Student: How can a small protein grip a surface that is greasy in one place and charged right beside it? Oily side chains are needed for the first part and well-placed charges for the second, and the two have to fit side by side. The target here is a Toprim domain-containing protein, or perhaps one domain of it, and the binder is a minibinder of 65 residues.
Target sequence: MTNQEVEEELIKLLKENNDKQVIVEGKRDKQALCSFGFKKILTLSKGIYETTEDLKEKEVLILTDFDSEGREIAKKFNSILQPLGYKVDKETRRKVDFMFNKLNIRKIEELRGVLNG
Starting binder sequence: MSFKERVRIFKRILIRMFHAFYDLKDAYRRRKGSGSSSSEIDEELDIMEAVLFANARILRRLESQ

The two are predicted to dock like this:
Amino acid sequence: MTNQEVEEELIKLLKENNDKQVIVEGKRDKQALCSFGFKKILTLSKGIYETTEDLKEKEVLILTDFDSEGREIAKKFNSILQPLGYKVDKETRRKVDFMFNKLNIRKIEELRGVLNG
Amino acid sequence: MSFKERVRIFKRILIRMFHAFYDLKDAYRRRKGSGSSSSEIDEELDIMEAVLFANARILRRLESQ
Repeated sequence: MTNQEVEEELIKLLKENNDKQVIVEGKRDKQALCSFGFKKILTLSKGIYETTEDLKEKEVLILTDFDSEGREIAKKFNSILQPLGYKVDKETRRKVDFMFNKLNIRKIEELRGVLNG
Repeated sequence: MSFKERVRIFKRILIRMFHAFYDLKDAYRRRKGSGSSSSEIDEELDIMEAVLFANARILRRLESQ
């Protein structure tokens, strides 16, 4: 697939899932996802405890960065949320991860460049 | 205080216990090194994890009412 084709698939995937409650690391990540129509965005800026407490829906998508720190955060959330009865959408995260790898980007905030292209 | 409020308070406490427990477990294992074979503390951490999972099961049942 060309980079343009990957970008188009990524945009479609994100827009198809923008009704989901999503956790991101920071404000810039939140701003990037707002451009894709996400409405239920929680950041980790207030703390991981408060973010977990603020979850209002059972399904959650974790879009922390795809570097080692962001992957560790996602793994930890999955370990905590599943026993508490949340459904973590690991499949959508995996598909986004694949497309980020193809585009050679790792940070969620870089999605601003995807739409601006 | 209503029963629903008591369940919400319990949930908030349990969320914090899960986070604190895994932070502690990870820090402990990094201090000992990843190659530790066994210890009494590893067994006690497994027991604590099982207790947390049992509390989560109770919470889920109470929330479905």
What does the site look like, residue by residue?

Tutor: The target's Ile48, Phe77, Ile80, Pro83 and Leu84 supply the greasy part. Close by are acidic Glu50, Glu53 and Glu72, basic Lys58 and Lys76, and Tyr49 and Thr52, which can offer both surface and polar groups. The binder lays two helices against this, with helix 1 making most of the contacts and helix 2 reaching mainly Pro83 and its neighbours. Both the structures and the binding outcomes discussed here are computed by a model, not measured in a laboratory. Each trial is compared with the best design so far.

Student: Start with helix 1. Trial 1 makes two neighbouring mutations there, Phe18 to Arg and His19 to Phe. What happens?

Tutor: The mutant is less likely to bind, by the model, so the starting design stays. In that design, Phe18 lies against the target's Ile80, Pro83 and Leu84, while His19 touches Ile48, Tyr49 and Ile80 and hydrogen-bonds to Thr52. With both mutations, the model no longer places the binder with confidence, so there are no new contacts to read. One likely reason is that Arg18 brings a charge to a greasy patch, but this trial can't separate the two mutations.

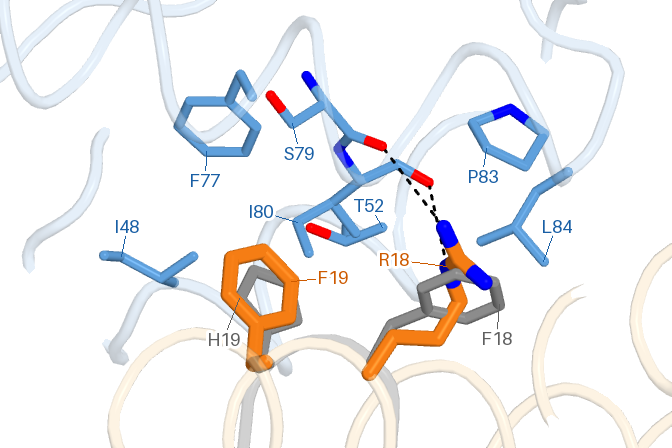
Phe18 to Arg and His19 to Phe, with old side chains in gray, new ones in orange and target residues, including Ile48, Thr52, Ile80, Pro83 and Leu84, in blue. Dashes in these pictures mark polar contacts in a single prediction; the description keeps to bonds found in a majority of the models.

Student: Trial 2 changes both helices: Arg12 to Gln, Arg16 to Ala, Phe53 to Leu and Arg60 to Ala. Does the binder tolerate that?

Tutor: Predicted affinity is far lower, and the starting design remains the best design so far. Before the change, Arg12 touches the target's Glu53, and Arg16 contacts Tyr49 and forms a salt bridge with Glu53. On helix 2, Phe53 rests on Pro83, while Arg60 hydrogen-bonds to the backbone of Pro83 and also touches Leu84 and Gly85. Afterwards the complex has no reliable predicted placement. Removing three positive charges from a site with acidic residues may be the cause, though four mutations arrive at once.

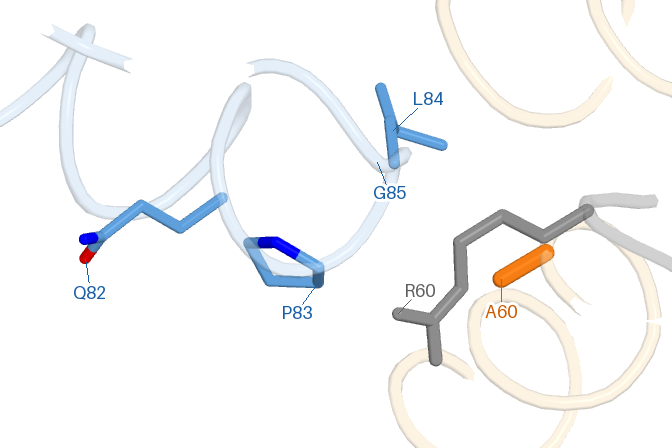
Arg60 to Ala, shown with the target's Gln82, Pro83, Leu84 and Gly85.

Student: Trial 3 returns to His19 to Phe, this time with Gly33 to Ala near the end of helix 1. Is that any different?

Tutor: Very different: this design is far more likely to bind, by the model, and both mutations are carried forward. Phe19 touches the target's Ile48, Tyr49, Thr52, Lys76, Phe77 and Ile80, a wider set than His19 reached, although the hydrogen bond to Thr52 is gone. Position 33 has no steady target contact before or after. Elsewhere, Arg12 gains a salt bridge with Glu53, and Tyr22 gains a hydrogen bond to Glu72 and contact with Lys76. An oily aromatic ring probably suits this mostly greasy pocket better than His does. The contacts point to Phe19, but Ala33 has not been tested apart from it.

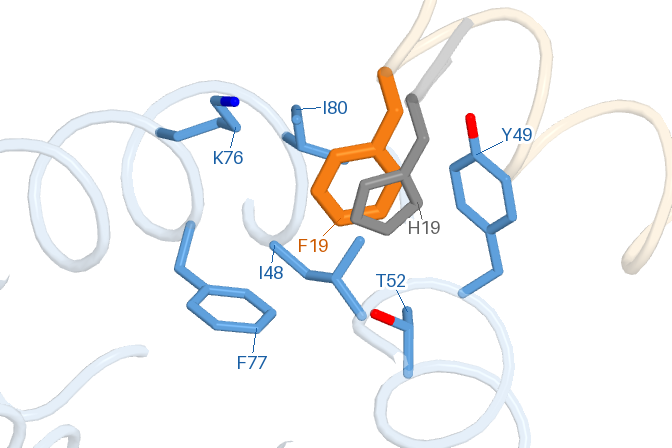
His19 to Phe, shown with the target's Ile48, Tyr49, Thr52, Lys76, Phe77 and Ile80.

Student: With Phe19 and Ala33 in place, trial 4 makes the mutations Arg16 to Ala on helix 1 and Phe53 to His on helix 2. How does it fare?

Tutor: Predicted affinity falls a long way, so neither mutation is kept. In the best design so far, Arg16 touches the target's Tyr49 and forms salt bridges with Glu50 and Glu53. Ala16 still meets Tyr49 but has no charge to offer the two acids, which is the likelier source of the loss. His53 stays against Pro83, as Phe53 did. Tyr22 also loses its links to Glu72 and Lys76, and the pair of mutations is not separated.

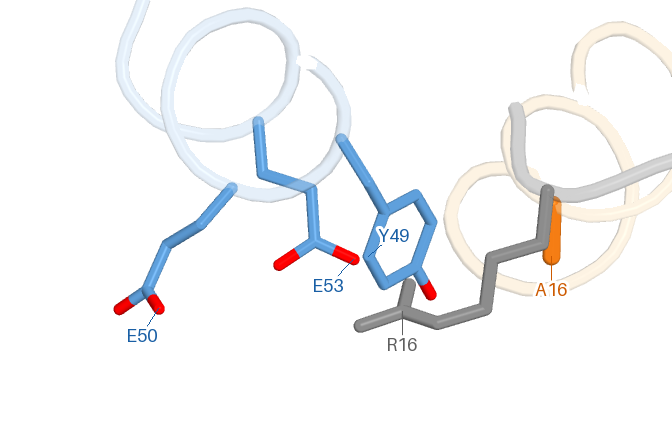
Arg16 to Ala, shown with the target's Tyr49, Glu50 and Glu53.

Student: Suppose position 16 keeps a longer, polar side chain. Trial 5 pairs Arg16 to Gln with Arg60 to Asn on helix 2. Is polarity enough?

Tutor: Not in this combination, which is far less likely to bind, by the model; the best design so far is unchanged. What is given up is Arg16's contact with the target's Tyr49 and its salt bridges with Glu50 and Glu53, plus Arg60's hydrogen bond to the backbone of Pro83 and its contact with Leu84 and Gly85. The model finds no dependable placement for the mutant. Gln and Asn are polar but uncharged, so they can't replace a salt bridge, and that may be what matters.

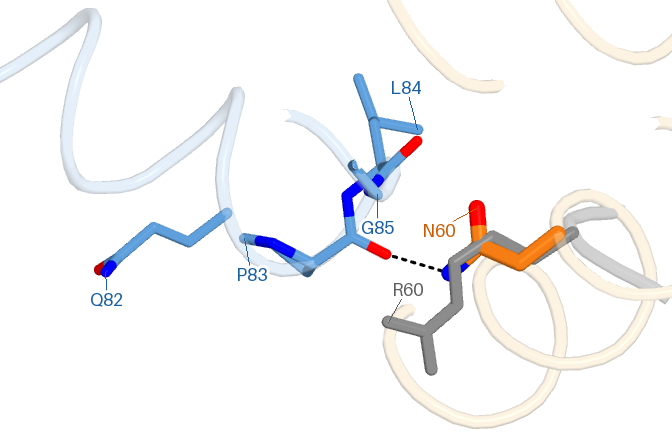
Arg60 to Asn, shown with the target's Gln82, Pro83, Leu84 and Gly85.

Student: Trial 6 shrinks one aromatic and enlarges another: Phe19 to Val on helix 1 and Phe53 to Trp on helix 2. Which way does it go?

Tutor: Sharply down in predicted affinity, and the design is not adopted. Phe19 reaches six target residues, whereas Val19 reaches only Tyr49 and Ile80. Trp53 still sits on Pro83, much as Phe53 does. Around them, Ile15 picks up Tyr49, but Arg16 loses its salt bridge with Glu50, and Tyr22 loses both Glu72 and Lys76. The plainest inference is that Val is too small to fill the space Phe19 occupies, though Trp53 could contribute.

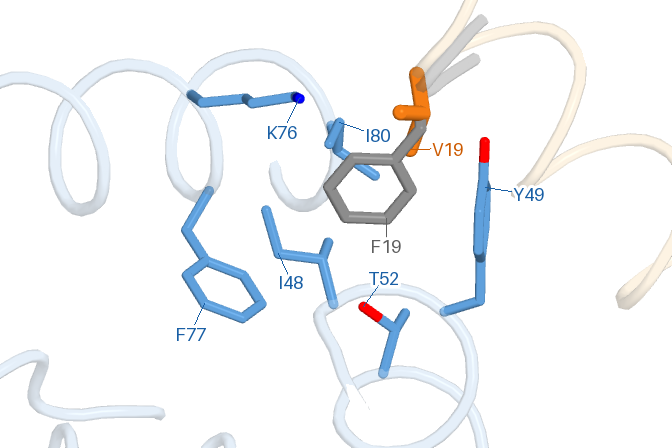
Phe19 to Val, shown with the target's Ile48, Tyr49, Thr52, Lys76, Phe77 and Ile80.

Student: Trial 7 combines Leu14 to Phe, Phe19 to Tyr and Tyr22 to Met on helix 1 with Glu63 to Val on helix 2. Does keeping a ring at position 19 help?

Tutor: The combination is far less likely to bind, by the model, and the best design so far holds. In it, Leu14 touches the target's Leu84, Phe19 fills its pocket, and Tyr22 hydrogen-bonds to Glu72 while touching Lys76 and Ser79. Glu63 has only a marginal contact with Lys58. The mutant has no trustworthy predicted placement. With four mutations and no new contacts to compare, the cause stays open, including whether Tyr19 is at fault.

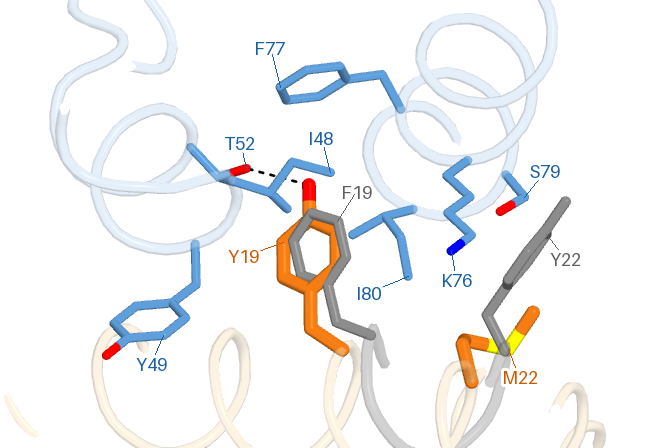
Phe19 to Tyr and Tyr22 to Met, shown with target residues including Ile48, Tyr49, Lys76, Phe77, Ser79 and Ile80.

Student: Trial 8 has Arg12 to Asn on helix 1 and Ala56 to Tyr on helix 2. What do those do?

Tutor: Together they lower predicted affinity greatly, and neither is retained. Arg12 had been touching the target's Glu53 and forming a salt bridge with it, while the small Ala56 lay against Pro83. The model can't position the mutant confidently. Tyr is much larger than Ala, so it may crowd the place where helix 2 meets Pro83, but the loss of Arg12's charge is mixed into the same result.

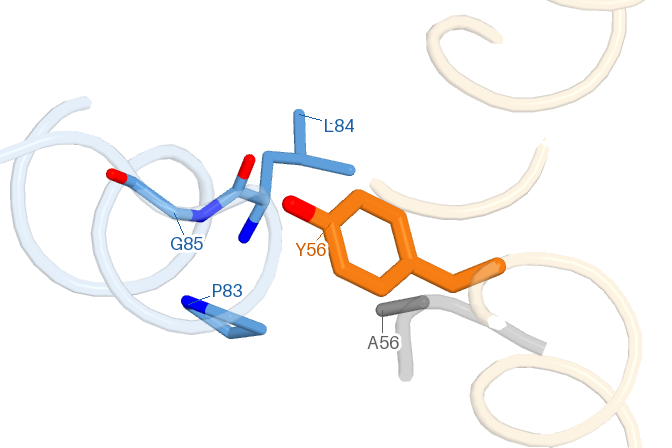
Ala56 to Tyr, shown with the target's Pro83, Leu84 and Gly85.

Student: Trial 9 makes four mutations: Arg12 to Gln, Leu14 to Val and Arg16 to Phe on helix 1, and Arg60 to Val on helix 2. Can extra greasy surface make up for lost charge?

Tutor: It doesn't here; the design is far less likely to bind, by the model, and is set aside. Phe16 still touches the target's Tyr49 but loses the salt bridges with Glu50 and Glu53. Gln12 loses Arg12's contacts with Glu53, though its backbone now hydrogen-bonds to Tyr49. Val14 has only a faint contact with Leu84. Val60 keeps Leu84 but loses Gly85 and the hydrogen bond to the backbone of Pro83. Phe19 also loses Phe77. Lost charge pairing is a reasonable explanation, but it can't be pinned on one position.

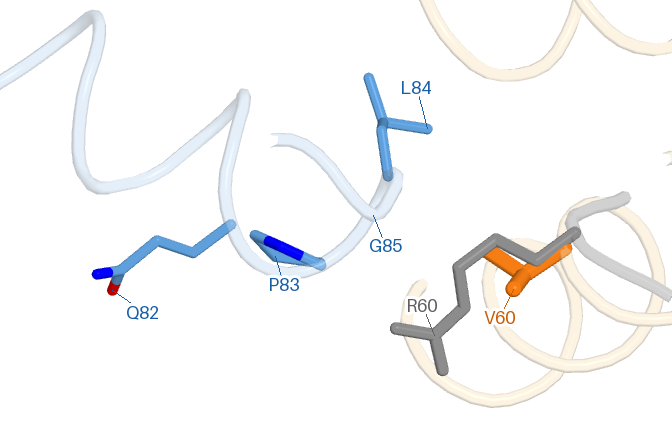
Arg60 to Val, shown with the target's Gln82, Pro83, Leu84 and Gly85.

Student: Trial 10 is smaller: Ile9 to Leu on helix 1 and Phe53 to Asn on helix 2. Does losing the ring at 53 matter?

Tutor: Hardly, as predicted affinity is about the same, and the best design so far stays as it is. Position 9 has no steady contact with the target in either version. Phe53 rests on the target's Pro83, while Asn53 only grazes it. The inference is that Phe53's contact adds little to predicted binding.

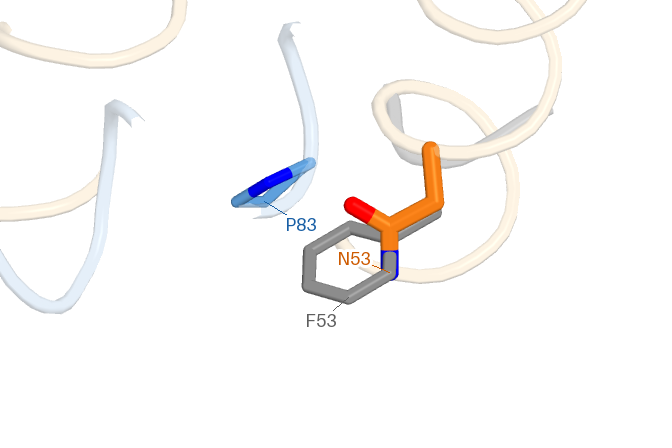
Phe53 to Asn, shown with the target's Pro83.

Student: Trial 11 makes two mutations on helix 1, Ile15 to Phe and Tyr22 to Phe. More aromatic surface, one hydroxyl fewer: what is the result?

Tutor: A far lower predicted affinity, so both residues stay as they were. Ile15 touches the target's Thr52 and Glu53; Tyr22 hydrogen-bonds to Glu72 and contacts Lys76 and Ser79. The mutant gives no firm placement to compare. Phe is bulkier than Ile and may not fit at position 15, but the change at 22 can't be excluded.

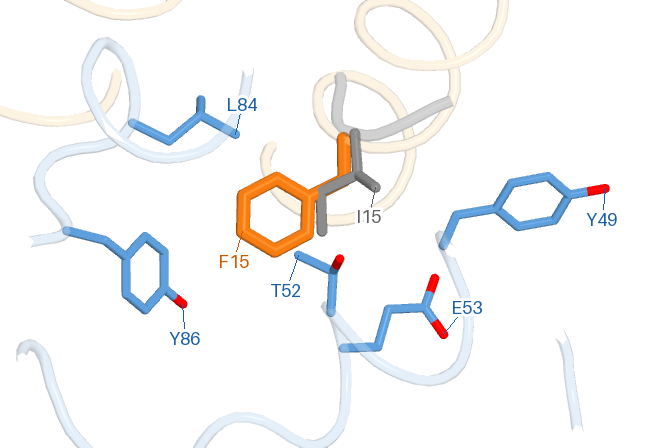
Ile15 to Phe, shown with the target's Tyr49, Thr52, Glu53, Leu84 and Tyr86.

Student: Trial 12 puts Tyr in place of two arginines on helix 1, Arg12 to Tyr and Arg16 to Tyr, and adds Phe53 to Trp and Leu59 to Thr on helix 2. Could Tyr stand in for Arg?

Tutor: By the model, this design is much less likely to bind, and nothing from it is kept. Arg12 and Arg16 both form salt bridges with the target's Glu53, and Arg16 forms another with Glu50. Phe53 rests on Pro83, and Leu59 lightly meets Leu84. No clear predicted placement survives the mutations. Tyr lacks the positive charge that pairs with these acids, which probably hurts, though the share of each mutation is unknown.

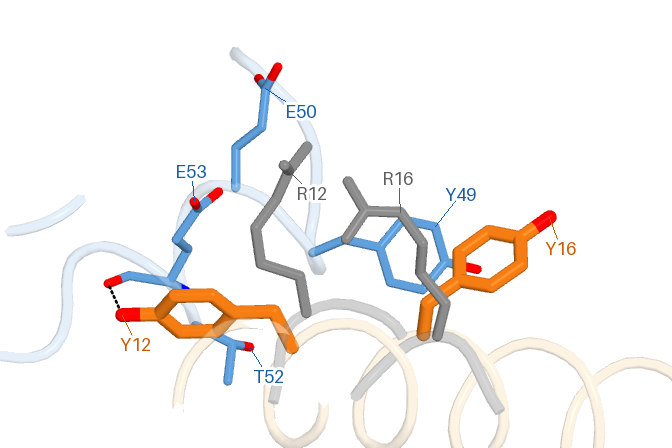
Arg12 to Tyr and Arg16 to Tyr, shown with the target's Tyr49, Glu50, Thr52 and Glu53.

Student: Trial 13 brings back Phe53 to Asn, now with Phe18 to Met on helix 1. What does Met do where Phe was?

Tutor: This design is more likely to bind, by the model, and both mutations join the best design so far. Met18 touches the same target residues as Phe18: Ile80, Pro83 and Leu84. Asn53 again has only slight contact with Pro83. Ile15 gains Tyr49, while Arg12 loses its salt bridge with Glu53 and Leu14 loses Leu84. Met is oily and flexible, so it can plausibly suit this patch. Since Asn53 made little difference in trial 10, Met18 is the likelier source of the gain, without being proved so.

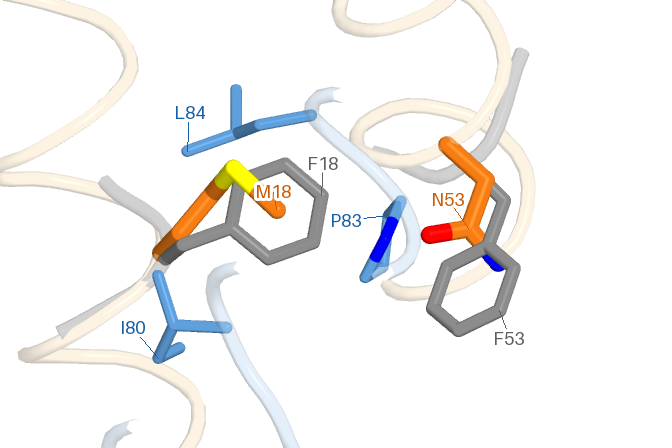
Phe18 to Met and Phe53 to Asn, shown with the target's Ile80, Pro83 and Leu84.

Student: Trial 14 moves to the link between the helices, with Ser37 to Arg in the loop and Ser39 to Glu at the start of helix 2. Do new charges there count?

Tutor: They leave predicted affinity essentially unchanged, and the serines remain. Neither position has a steady contact with the target before or after. Charges this far from the interface probably have little to act on.

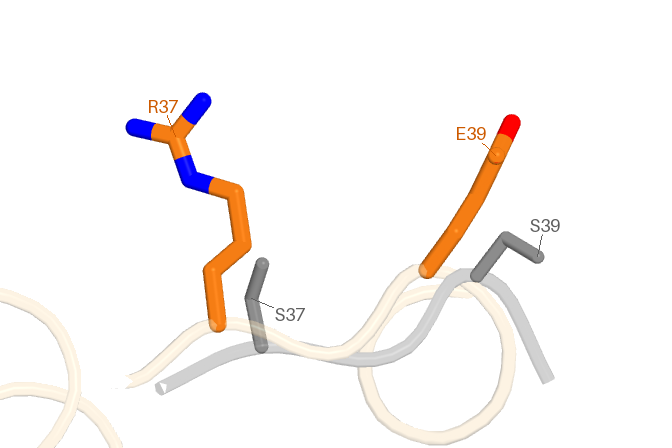
Ser37 to Arg and Ser39 to Glu, with no target residue close enough to be drawn.

Student: Trial 15 changes Arg12 to Met and Asp26 to Gly on helix 1, and Asp42 to Glu and Glu43 to Arg on helix 2. Position 12 gives up a positive charge near an acid, so does binding suffer?

Tutor: No, predicted affinity is higher, and all four mutations are carried forward. Met12 still touches the target's Glu53, which Arg12 was contacting without a salt bridge by this stage. Asp26 had sat near Glu72, and Gly26 has no steady contact. Positions 42 and 43 don't touch the target in either version. Tyr22 gains Ile80 but loses its hydrogen bond to Glu72, and Asn53 now rests on Pro83. Removing one negative charge from beside another may help, but the four mutations are not separated.

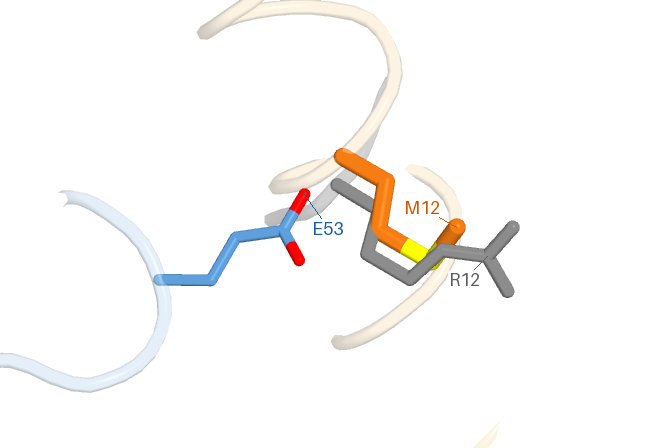
Arg12 to Met, shown with the target's Glu53.

Student: Trial 16 looks conservative: Ile15 to Met and Arg16 to Lys, both on helix 1. Does Lys preserve what Arg does?

Tutor: Apparently not, since the design is far less likely to bind, by the model, and is not kept. Lys16 still touches the target's Tyr49, but the salt bridges with Glu50 and Glu53 are absent. Met15 touches Thr52 and Leu84, where Ile15 had Tyr49, Thr52 and Glu53. The disturbance spreads: Met18 loses Leu84, and Phe19 loses Thr52 and Lys76. A positive charge alone may therefore not be enough at 16, although Met15 may share the blame.

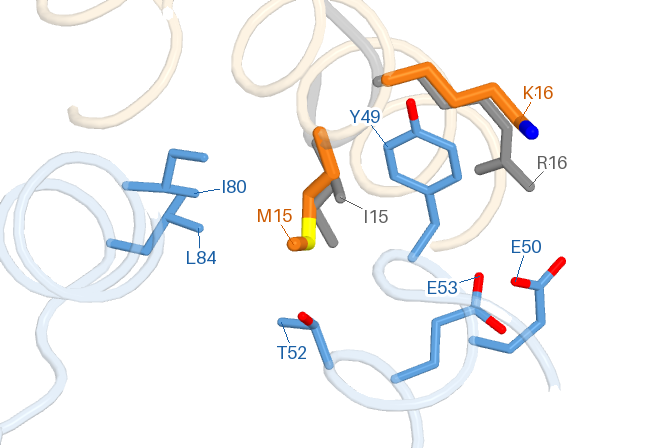
Ile15 to Met and Arg16 to Lys, shown with target residues including Tyr49, Glu50, Thr52, Glu53 and Leu84.

Student: Trial 17 places two tryptophans on helix 1, Phe19 to Trp and Asp23 to Trp. Is there room for them?

Tutor: It seems so: predicted affinity is higher, and both become part of the best design so far. Trp19 touches the target's Ile48, Tyr49, Lys76, Phe77 and Ile80, and hydrogen-bonds to Thr52. Trp23 lies against Lys76, replacing the salt bridge that Asp23 made with it. Trp offers both a large aromatic surface and a polar group, which may be why it suits the pocket at 19. This trial alone doesn't divide the gain between the two.

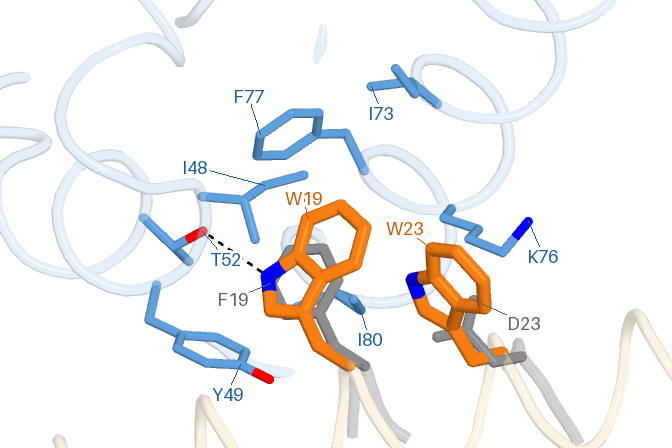
Phe19 to Trp and Asp23 to Trp, shown with target residues including Ile48, Tyr49, Thr52, Lys76, Phe77 and Ile80.

Student: Trial 18 has Arg16 to Phe on helix 1 and Arg60 to Lys on helix 2. What does the model make of those?

Tutor: It predicts much lower affinity, and both arginines stay. Phe16 keeps contact with the target's Tyr49 but loses the salt bridge with Glu53. Lys60 touches Leu84 and Gly85, just as Arg60 does. With the contacts at 60 unchanged, the missing charge at 16 is the likelier problem, though the two mutations are tested only together.

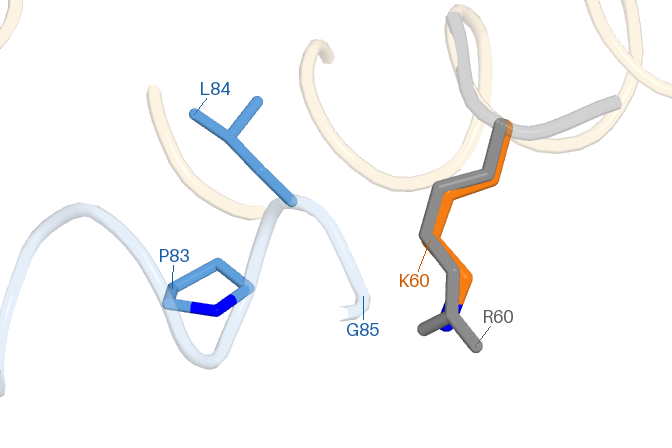
Arg60 to Lys, shown with the target's Pro83, Leu84 and Gly85.

Student: Trial 19 takes Trp23 back to Asp and adds Met17 to Glu, both on helix 1. Does position 23 need its Trp?

Tutor: Not clearly, because predicted affinity is about the same; Trp23 and Met17 remain. Asp23 restores the salt bridge with the target's Lys76, in place of Trp23's contact with that residue. Position 17 has no steady target contact either way. Either side chain seems able to make use of Lys76, which suggests that Trp19 matters more to the gain in trial 17.

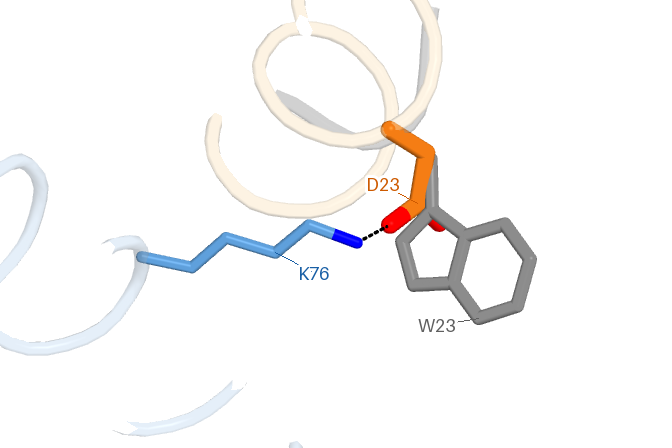
Trp23 to Asp, shown with the target's Lys76.

Student: Which design stands as the overall best, and how does it compare with the start?

Tutor: It is the design from trial 17, which is far more likely to bind than the starting design, by the model. It carries Met12, Met18, Trp19, Trp23, Gly26, Ala33, Glu42, Arg43 and Asn53.
Final binder sequence: MSFKERVRIFKMILIRMMWAFYWLKGAYRRRKASGSSSSEIERELDIMEAVLNANARILRRLESQ

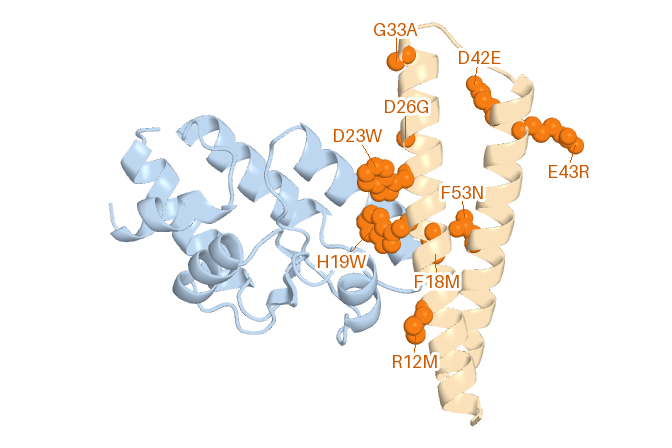
The whole final complex, with the target in pale blue, the binder in pale orange and the side chains that differ from the start as orange spheres.

Student: So what does this target want from a binder?

Tutor: The predictions favor a large aromatic at 19, set among the target's Ile48, Tyr49, Phe77 and Ile80. Phe and then Trp appear in improved designs, while Val and Tyr appear only in poor combinations. Next to it, position 18 favors an oily side chain against Ile80, Pro83 and Leu84. Phe works and Met probably works better, while a charge there is best avoided.

Position 16 favors Arg, which touches Tyr49 and pairs with Glu53, at times with Glu50 too. Ala, Gln, Phe, Tyr and Lys all come with large predicted losses, though never as single mutations. Keeping Ile15, Tyr22 and Ala56 is also the safer choice, since every replacement tried there sits in a much weaker combination.

Arg60 is less certain: each of its replacements comes alongside a change at Arg16, so its own importance is unresolved. Position 12 doesn't need a positive charge, as Met is accepted there. Position 23 can meet Lys76 with either Trp or Asp, and position 53 tolerates Asn. An acid near Glu72 may be worth avoiding, and mutations that never touch the target, such as those at 37 and 39, promise little. In short, the predictions favor filling the greasy pocket with a big aromatic while keeping Arg16 beside the acids.